# Shaping a nanobody against the PCI domain of RPN7

A leucine on one helix of the target lay at the heart of this binding site, surrounded by side chains from the binder's CDR1 and CDR3 loops. The target was the PCI domain of RPN7, a regulatory subunit of the Saccharomyces cerevisiae 26S proteasome, and the binder was a nanobody of 115 residues. All structures and outcomes here were computed, and none was checked by experiment.

Target sequence: NFKEAAKLLVDSLATFTSIELTSYESIATYASVTGLFTLERTDLKSKVIDSPELLSLISTTAALQSISSLTISLYASDYASYFPYLLETYANVLIPCKYLNRHADFFVREMRRKVYAQLLESYKTLSLKSMASAFGVSVAFLDNDLGKFIPNKQLNCVIDRVNGIVETNRPDN

Starting nanobody: QLQLVESGGGLVQAGGSMRLSCAASRNIVGAVTGWHRQAPGKQRELVAKIFRDRTSYADSVKGRFTISRDNTKNTVYLQMNSLKVEDTAVYYCAAVLYEDFKYYWGQGTQVTVSS

Residues are numbered sequentially along each chain, not by an antibody scheme. The target's leucine, L87, initially touched binder residues V32, V96, Y98 and F101. Nearby, the binder's CDR2 presented K49, F51, R52 and R54 to a more polar surface that included target residues Y85, E88 and N92. Each step made one mutation in the template, meaning the best design up to that point.

## CDR2 at the central helix, and the edge of CDR1

In step 1, F51V left the binder's predicted hold on the target much tighter than at the start. The phenylalanine had rested against target residues P84, Y85 and E88, and valine kept those partners. The gains came elsewhere, as binder V32 reached target E88 and binder R52 settled against target S81 with a hydrogen bond. The smaller side chain may have allowed the surrounding loops to seat more closely. F51V entered the template.

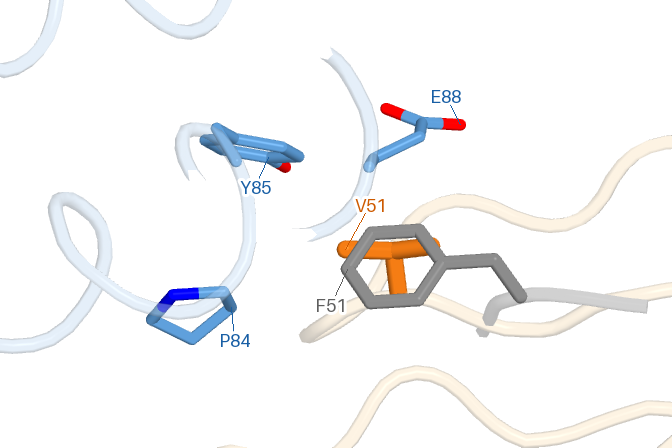
F51V beside target residues P84, Y85 and E88, with the old side chain in gray, the new one in orange and the target's residues in blue. The close-ups each come from a single predicted structure, whose polar contacts are dashed; only those that persist from model to model count as bonds in the text.

In step 2, V29A had essentially no expected effect on affinity. Neither valine nor alanine made a lasting contact with the target from this CDR1 position, so trimming the side chain apparently took nothing from the interface. The template kept V29.

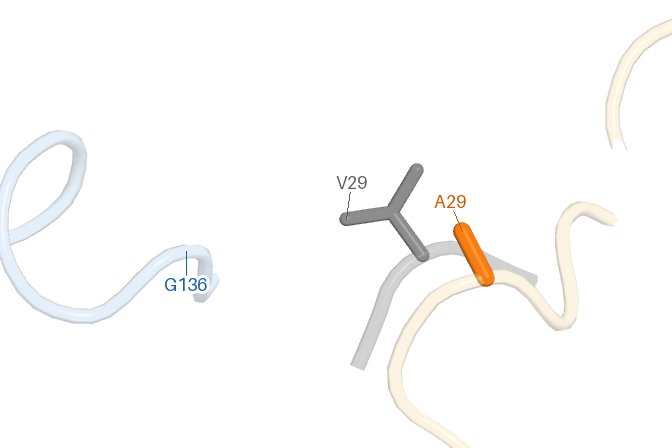
V29A, shown with target residue G136.

## The aromatic side chains of CDR3

The Y98L mutant of step 3 looked, frankly, like a large setback for predicted binding. In the template, the tyrosine lay against target L87, V137 and F141 and formed a hydrogen bond to the backbone of target S138. Leucine found hydrophobic partners in target F83, L87 and F141, but lost both V137 and the bond. New hydrogen bonds from binder R52 and R54 did not compensate, which suggested that the tie to the target's loop mattered. Y98 stayed.

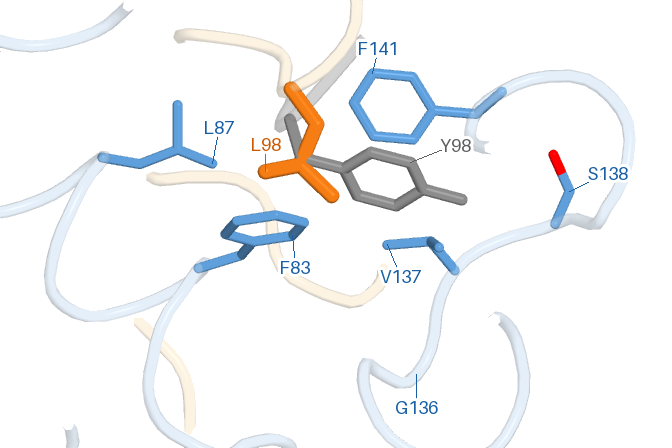
Y98L among target residues F83, L87, V137, S138 and F141.

Swapped into the template in step 4, F101S severely impaired modelled binding. The phenylalanine had occupied a hydrophobic patch formed by target L86, L87, Y90 and V108. The serine mutant could not be placed reliably on the target, so its contacts were unknown. A small polar side chain would probably leave that patch uncovered, and the mutation was dropped.

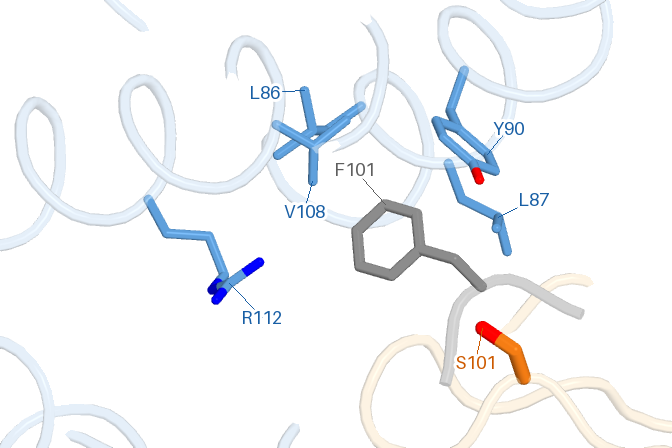
F101S with target residues L86, L87, Y90 and V108.

## Around the target's N92 and I95

In step 5, K49N rendered the nanobody a stronger binder in the prediction. The CDR2 lysine had leaned on target E88, formed a salt bridge with it and donated a hydrogen bond to target N92. Asparagine kept only the bond to N92, and binder V32 also lost contact with E88. These losses did not explain the gain, though a short, neutral amide may cost less to immobilize and shield from water than a lysine. K49N joined F51V in the template.

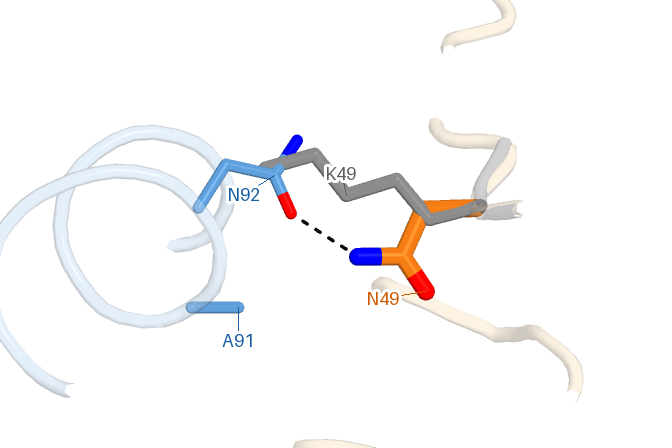
K49N near target residues A91 and N92, with the old binder superimposed on the new pose.

Y103L, in step 6, left the computed grip about where it was. The CDR3 tyrosine had touched target I95, whereas leucine found no steady partner. Elsewhere, binder V32, N49 and V51 gained contacts along the central helix while V96 and E99 gave some up, and these shifts may have balanced out. The template retained Y103.

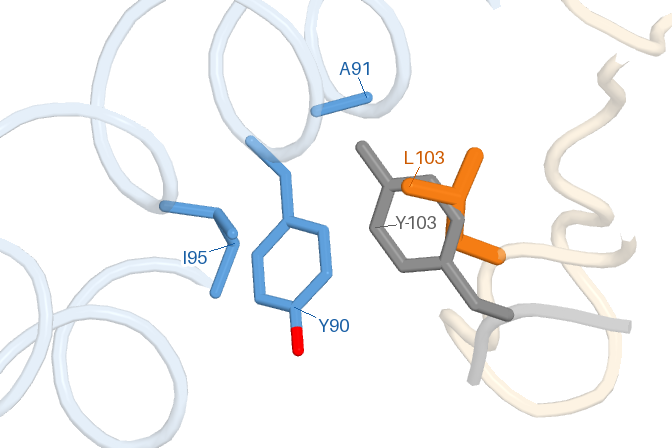
Y103L beside target residues Y90, A91 and I95.

## The target's S138 loop and the charge at E88

The expected effect of Y98D on affinity, in step 7, was strongly detrimental. Aspartate touched only target L87, giving up the tyrosine's contacts with V137 and F141 and its bond to the S138 backbone. The backbone of binder F101 also lost a hydrogen bond to target Y90. A short, charged side chain was probably both unable to reach the loop and ill suited to its nonpolar neighbors. It was not kept.

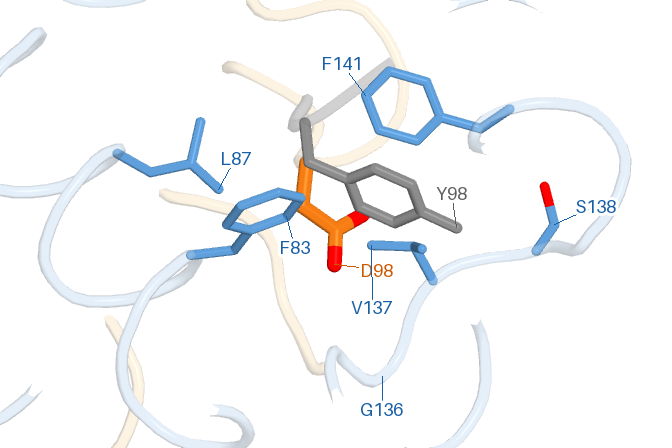
Y98D with target residues L87, V137, S138 and F141.

The R54K mutant of step 8 looked like a move backward in modelled affinity. In CDR2, the arginine had lain along target Y85 and E88, with a salt bridge to E88 and a hydrogen bond to target S69. Lysine preserved only the interactions with E88. Positive charge alone thus seemed insufficient: arginine's broad guanidinium group can engage several partners more readily than lysine's single amine. R54 remained.

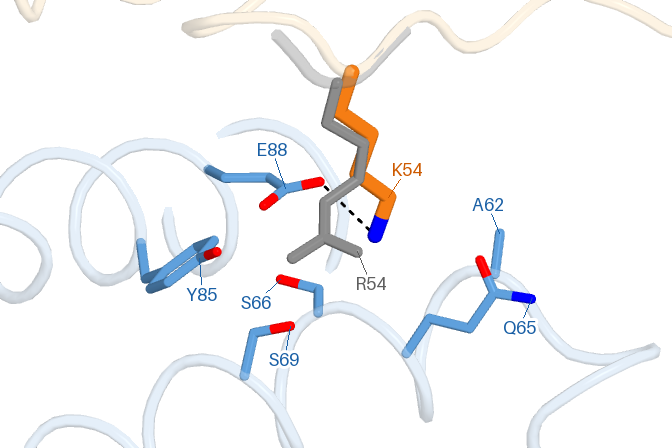
R54K among target residues Q65, S69, Y85 and E88.

Introduced in step 9, Y98W sharply weakened predicted binding. Tryptophan retained target L87, V137 and F141 and added F83, yet made no hydrogen bond to the S138 backbone. In CDR2, binder R54 gained target Q65, but V51 parted from target P84 and R52 from target S81. The larger ring may have shifted the binder while failing to replace the tyrosine's hydroxyl. The template was unchanged.

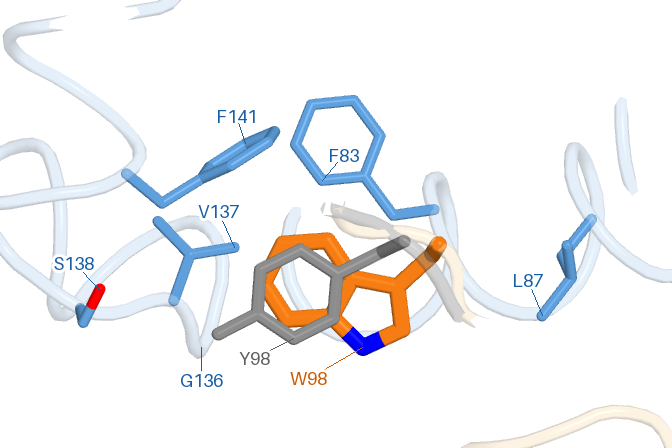
Y98W amid target residues F83, L87, V137, S138 and F141.

In step 10, Y98H made the nanobody a far weaker binder by computation. Histidine touched the same hydrophobic target residues as tryptophan and likewise missed the S138 backbone, while binder V96 lost target L87. Histidine can form hydrogen bonds, but its ring nitrogens do not extend as far as a tyrosine hydroxyl, so reach was a plausible problem. Tyrosine was again retained.

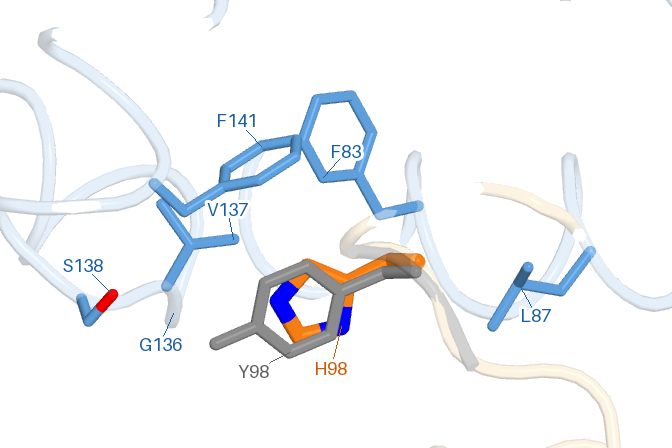
Y98H beside target residues F83, L87, V137, S138 and F141.

## CDR3 over the target's L87 and Y90

F101M, in step 11, left the modelled hold much looser. Methionine still met target L87, Y90 and V108, but contact with L86 disappeared, as did the hydrogen bond from the binder's backbone to Y90. Binder V51 and R52 also let go of target P84 and S81, respectively, although other contacts formed. A flexible hydrophobic chain apparently could not fill this patch as a flat, rigid ring did. F101 stayed.

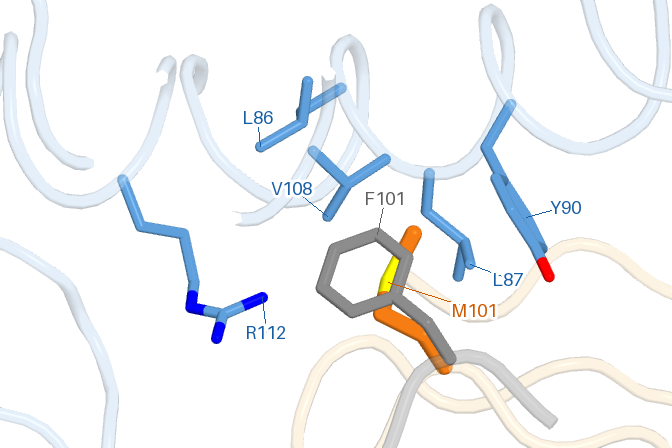
F101M with target residues L86, L87, Y90 and V108.

For L97I, in step 12, the predicted effect on affinity was beneficial. Both leucine and isoleucine only grazed target L87, so direct contact offered no explanation. Around them, binder V32 regained target E88, binder R54 traded target Y85 for Q65, and binder Y98 and E99 eased off target L87 and F141, respectively. Isoleucine branches close to the backbone and may have altered how CDR3 sat. The template became F51V/K49N/L97I.

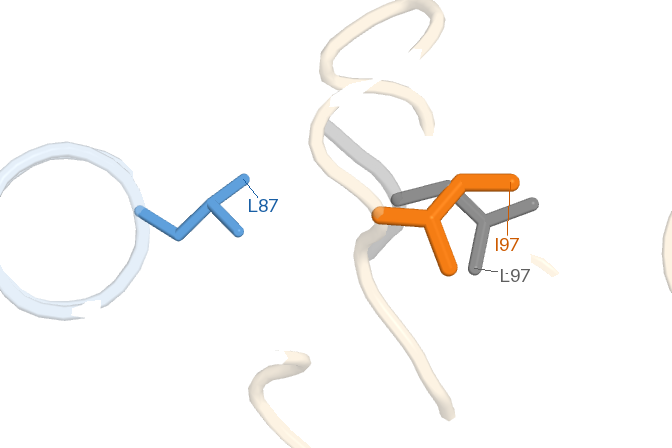
L97I next to target residue L87.

In plain terms, the I97W mutant of step 13 looked like a wash for predicted binding. Despite its size, tryptophan only brushed target L87, as isoleucine had, and contacts elsewhere were both gained and lost. The position seemed to have room for bulk without making use of it. I97 was kept.

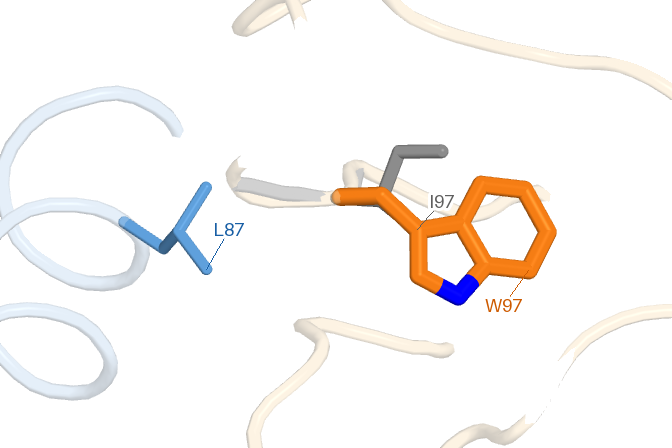
I97W next to target residue L87.

Placed in the template in step 14, V96A impaired computed binding. Valine had spanned target L87 and Y90, while alanine reached only L87. Hydrogen bonds from binder F101 to target Y90 and from binder Y103 to the target's A91 backbone also vanished, and binder N49 switched its bond from target N92 to E88. Valine's two methyl groups probably helped steady CDR3 against the helix, and V96 was retained.

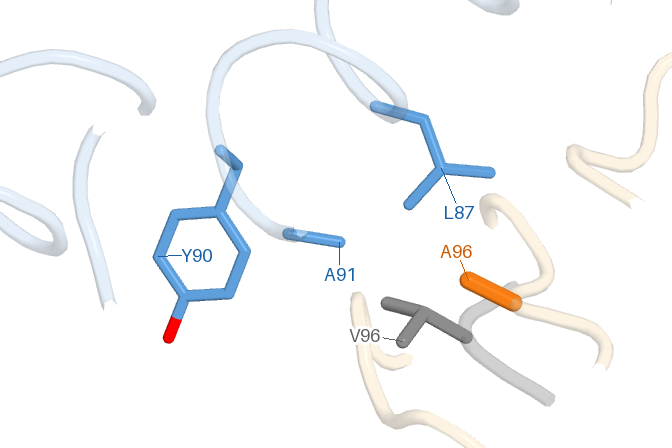
V96A with target residues L87, Y90 and A91.

## Beside the target's Y85 and F141

In step 15, D53L rendered the binder neither stronger nor weaker in the model. The CDR2 aspartate had made only glancing contact with target Y85, and leucine made none that persisted. Binder Y103 lost its bond to the target's A91 backbone at no evident cost. The added hydrophobic surface apparently had nothing to cover, and D53 stayed.

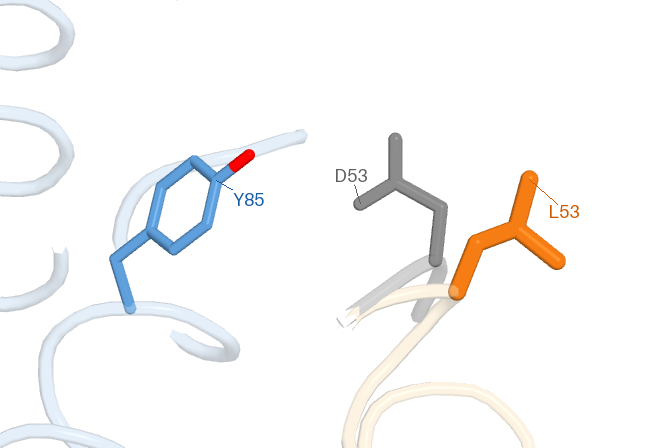
D53L near target residue Y85.

E99W, in step 16, left the expected hold much as it was. The CDR3 glutamate had scarcely reached target F141, whereas tryptophan rested against it. The bond from binder Y103 to target A91 was again lost. The new aromatic contact may have been too peripheral to help, and the mutation was not carried forward.

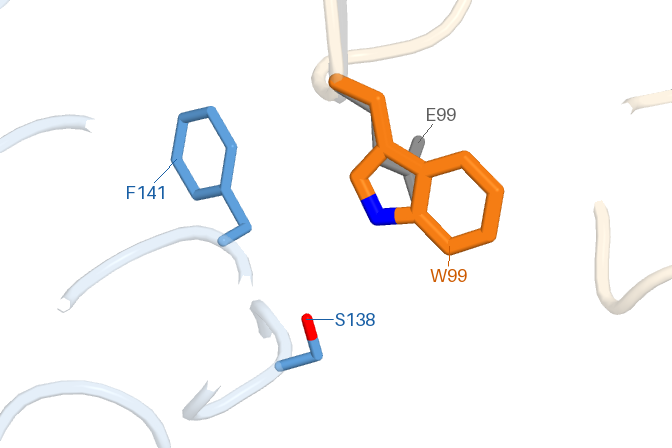
E99W beside target residues S138 and F141.

Step 17 repeated Y98L, now in a template that included K49N and L97I, and its predicted effect on affinity was detrimental, though less severely than in step 3. Leucine kept the tyrosine's contacts with target V137 and F141 and added F83, but again lacked the bond to the S138 backbone. Keeping V137 may have softened the loss. Y98 remained in place.

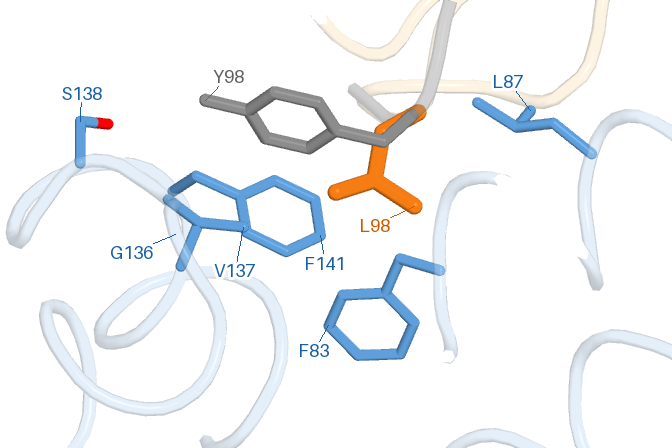
Y98L with target residues F83, V137, S138 and F141.

## The whole interface

The best design was F51V/K49N/L97I, which had a confidently modelled interface and was predicted to bind far better than the starting nanobody.

Final sequence: QLQLVESGGGLVQAGGSMRLSCAASRNIVGAVTGWHRQAPGKQRELVANIVRDRTSYADSVKGRFTISRDNTKNTVYLQMNSLKVEDTAVYYCAAVIYEDFKYYWGQGTQVTVSS

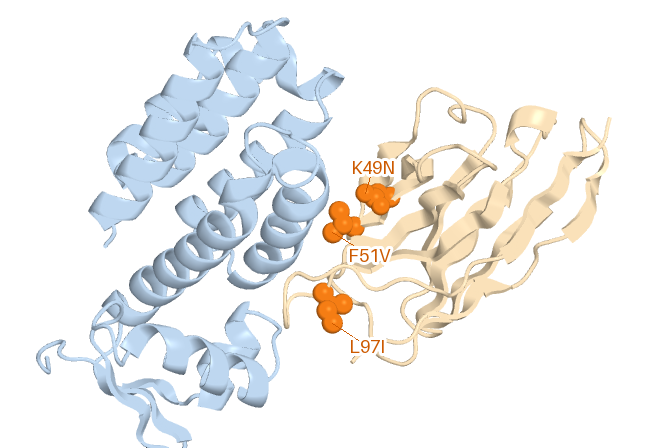
The whole final complex, with the target in pale blue, the binder in pale orange and the side chains of F51V/K49N/L97I as orange spheres.

The predictions favored a binder with two aromatic anchors in CDR3. F101 covered the target's L86, L87, Y90 and V108, with V96 alongside, and neither serine nor methionine could replace it. Y98 combined contact with target V137 and F141 with a hydrogen bond to the S138 backbone, a bond that every tested replacement lost. Between V96 and Y98, isoleucine was preferred to leucine, and tryptophan did about as well as isoleucine.

In CDR2, the predictions favored a compact valine at 51 against target P84 and E88, a neutral asparagine at 49 for target N92, and an arginine at 54 linking target S69 and E88. Binder V32 and R52 also contributed contacts but were never varied, while the mutations tried at 29, 53, 99 and 103 made little difference. The changes to avoid, by these predictions, were replacing either aromatic anchor, shrinking V96 and exchanging R54 for lysine.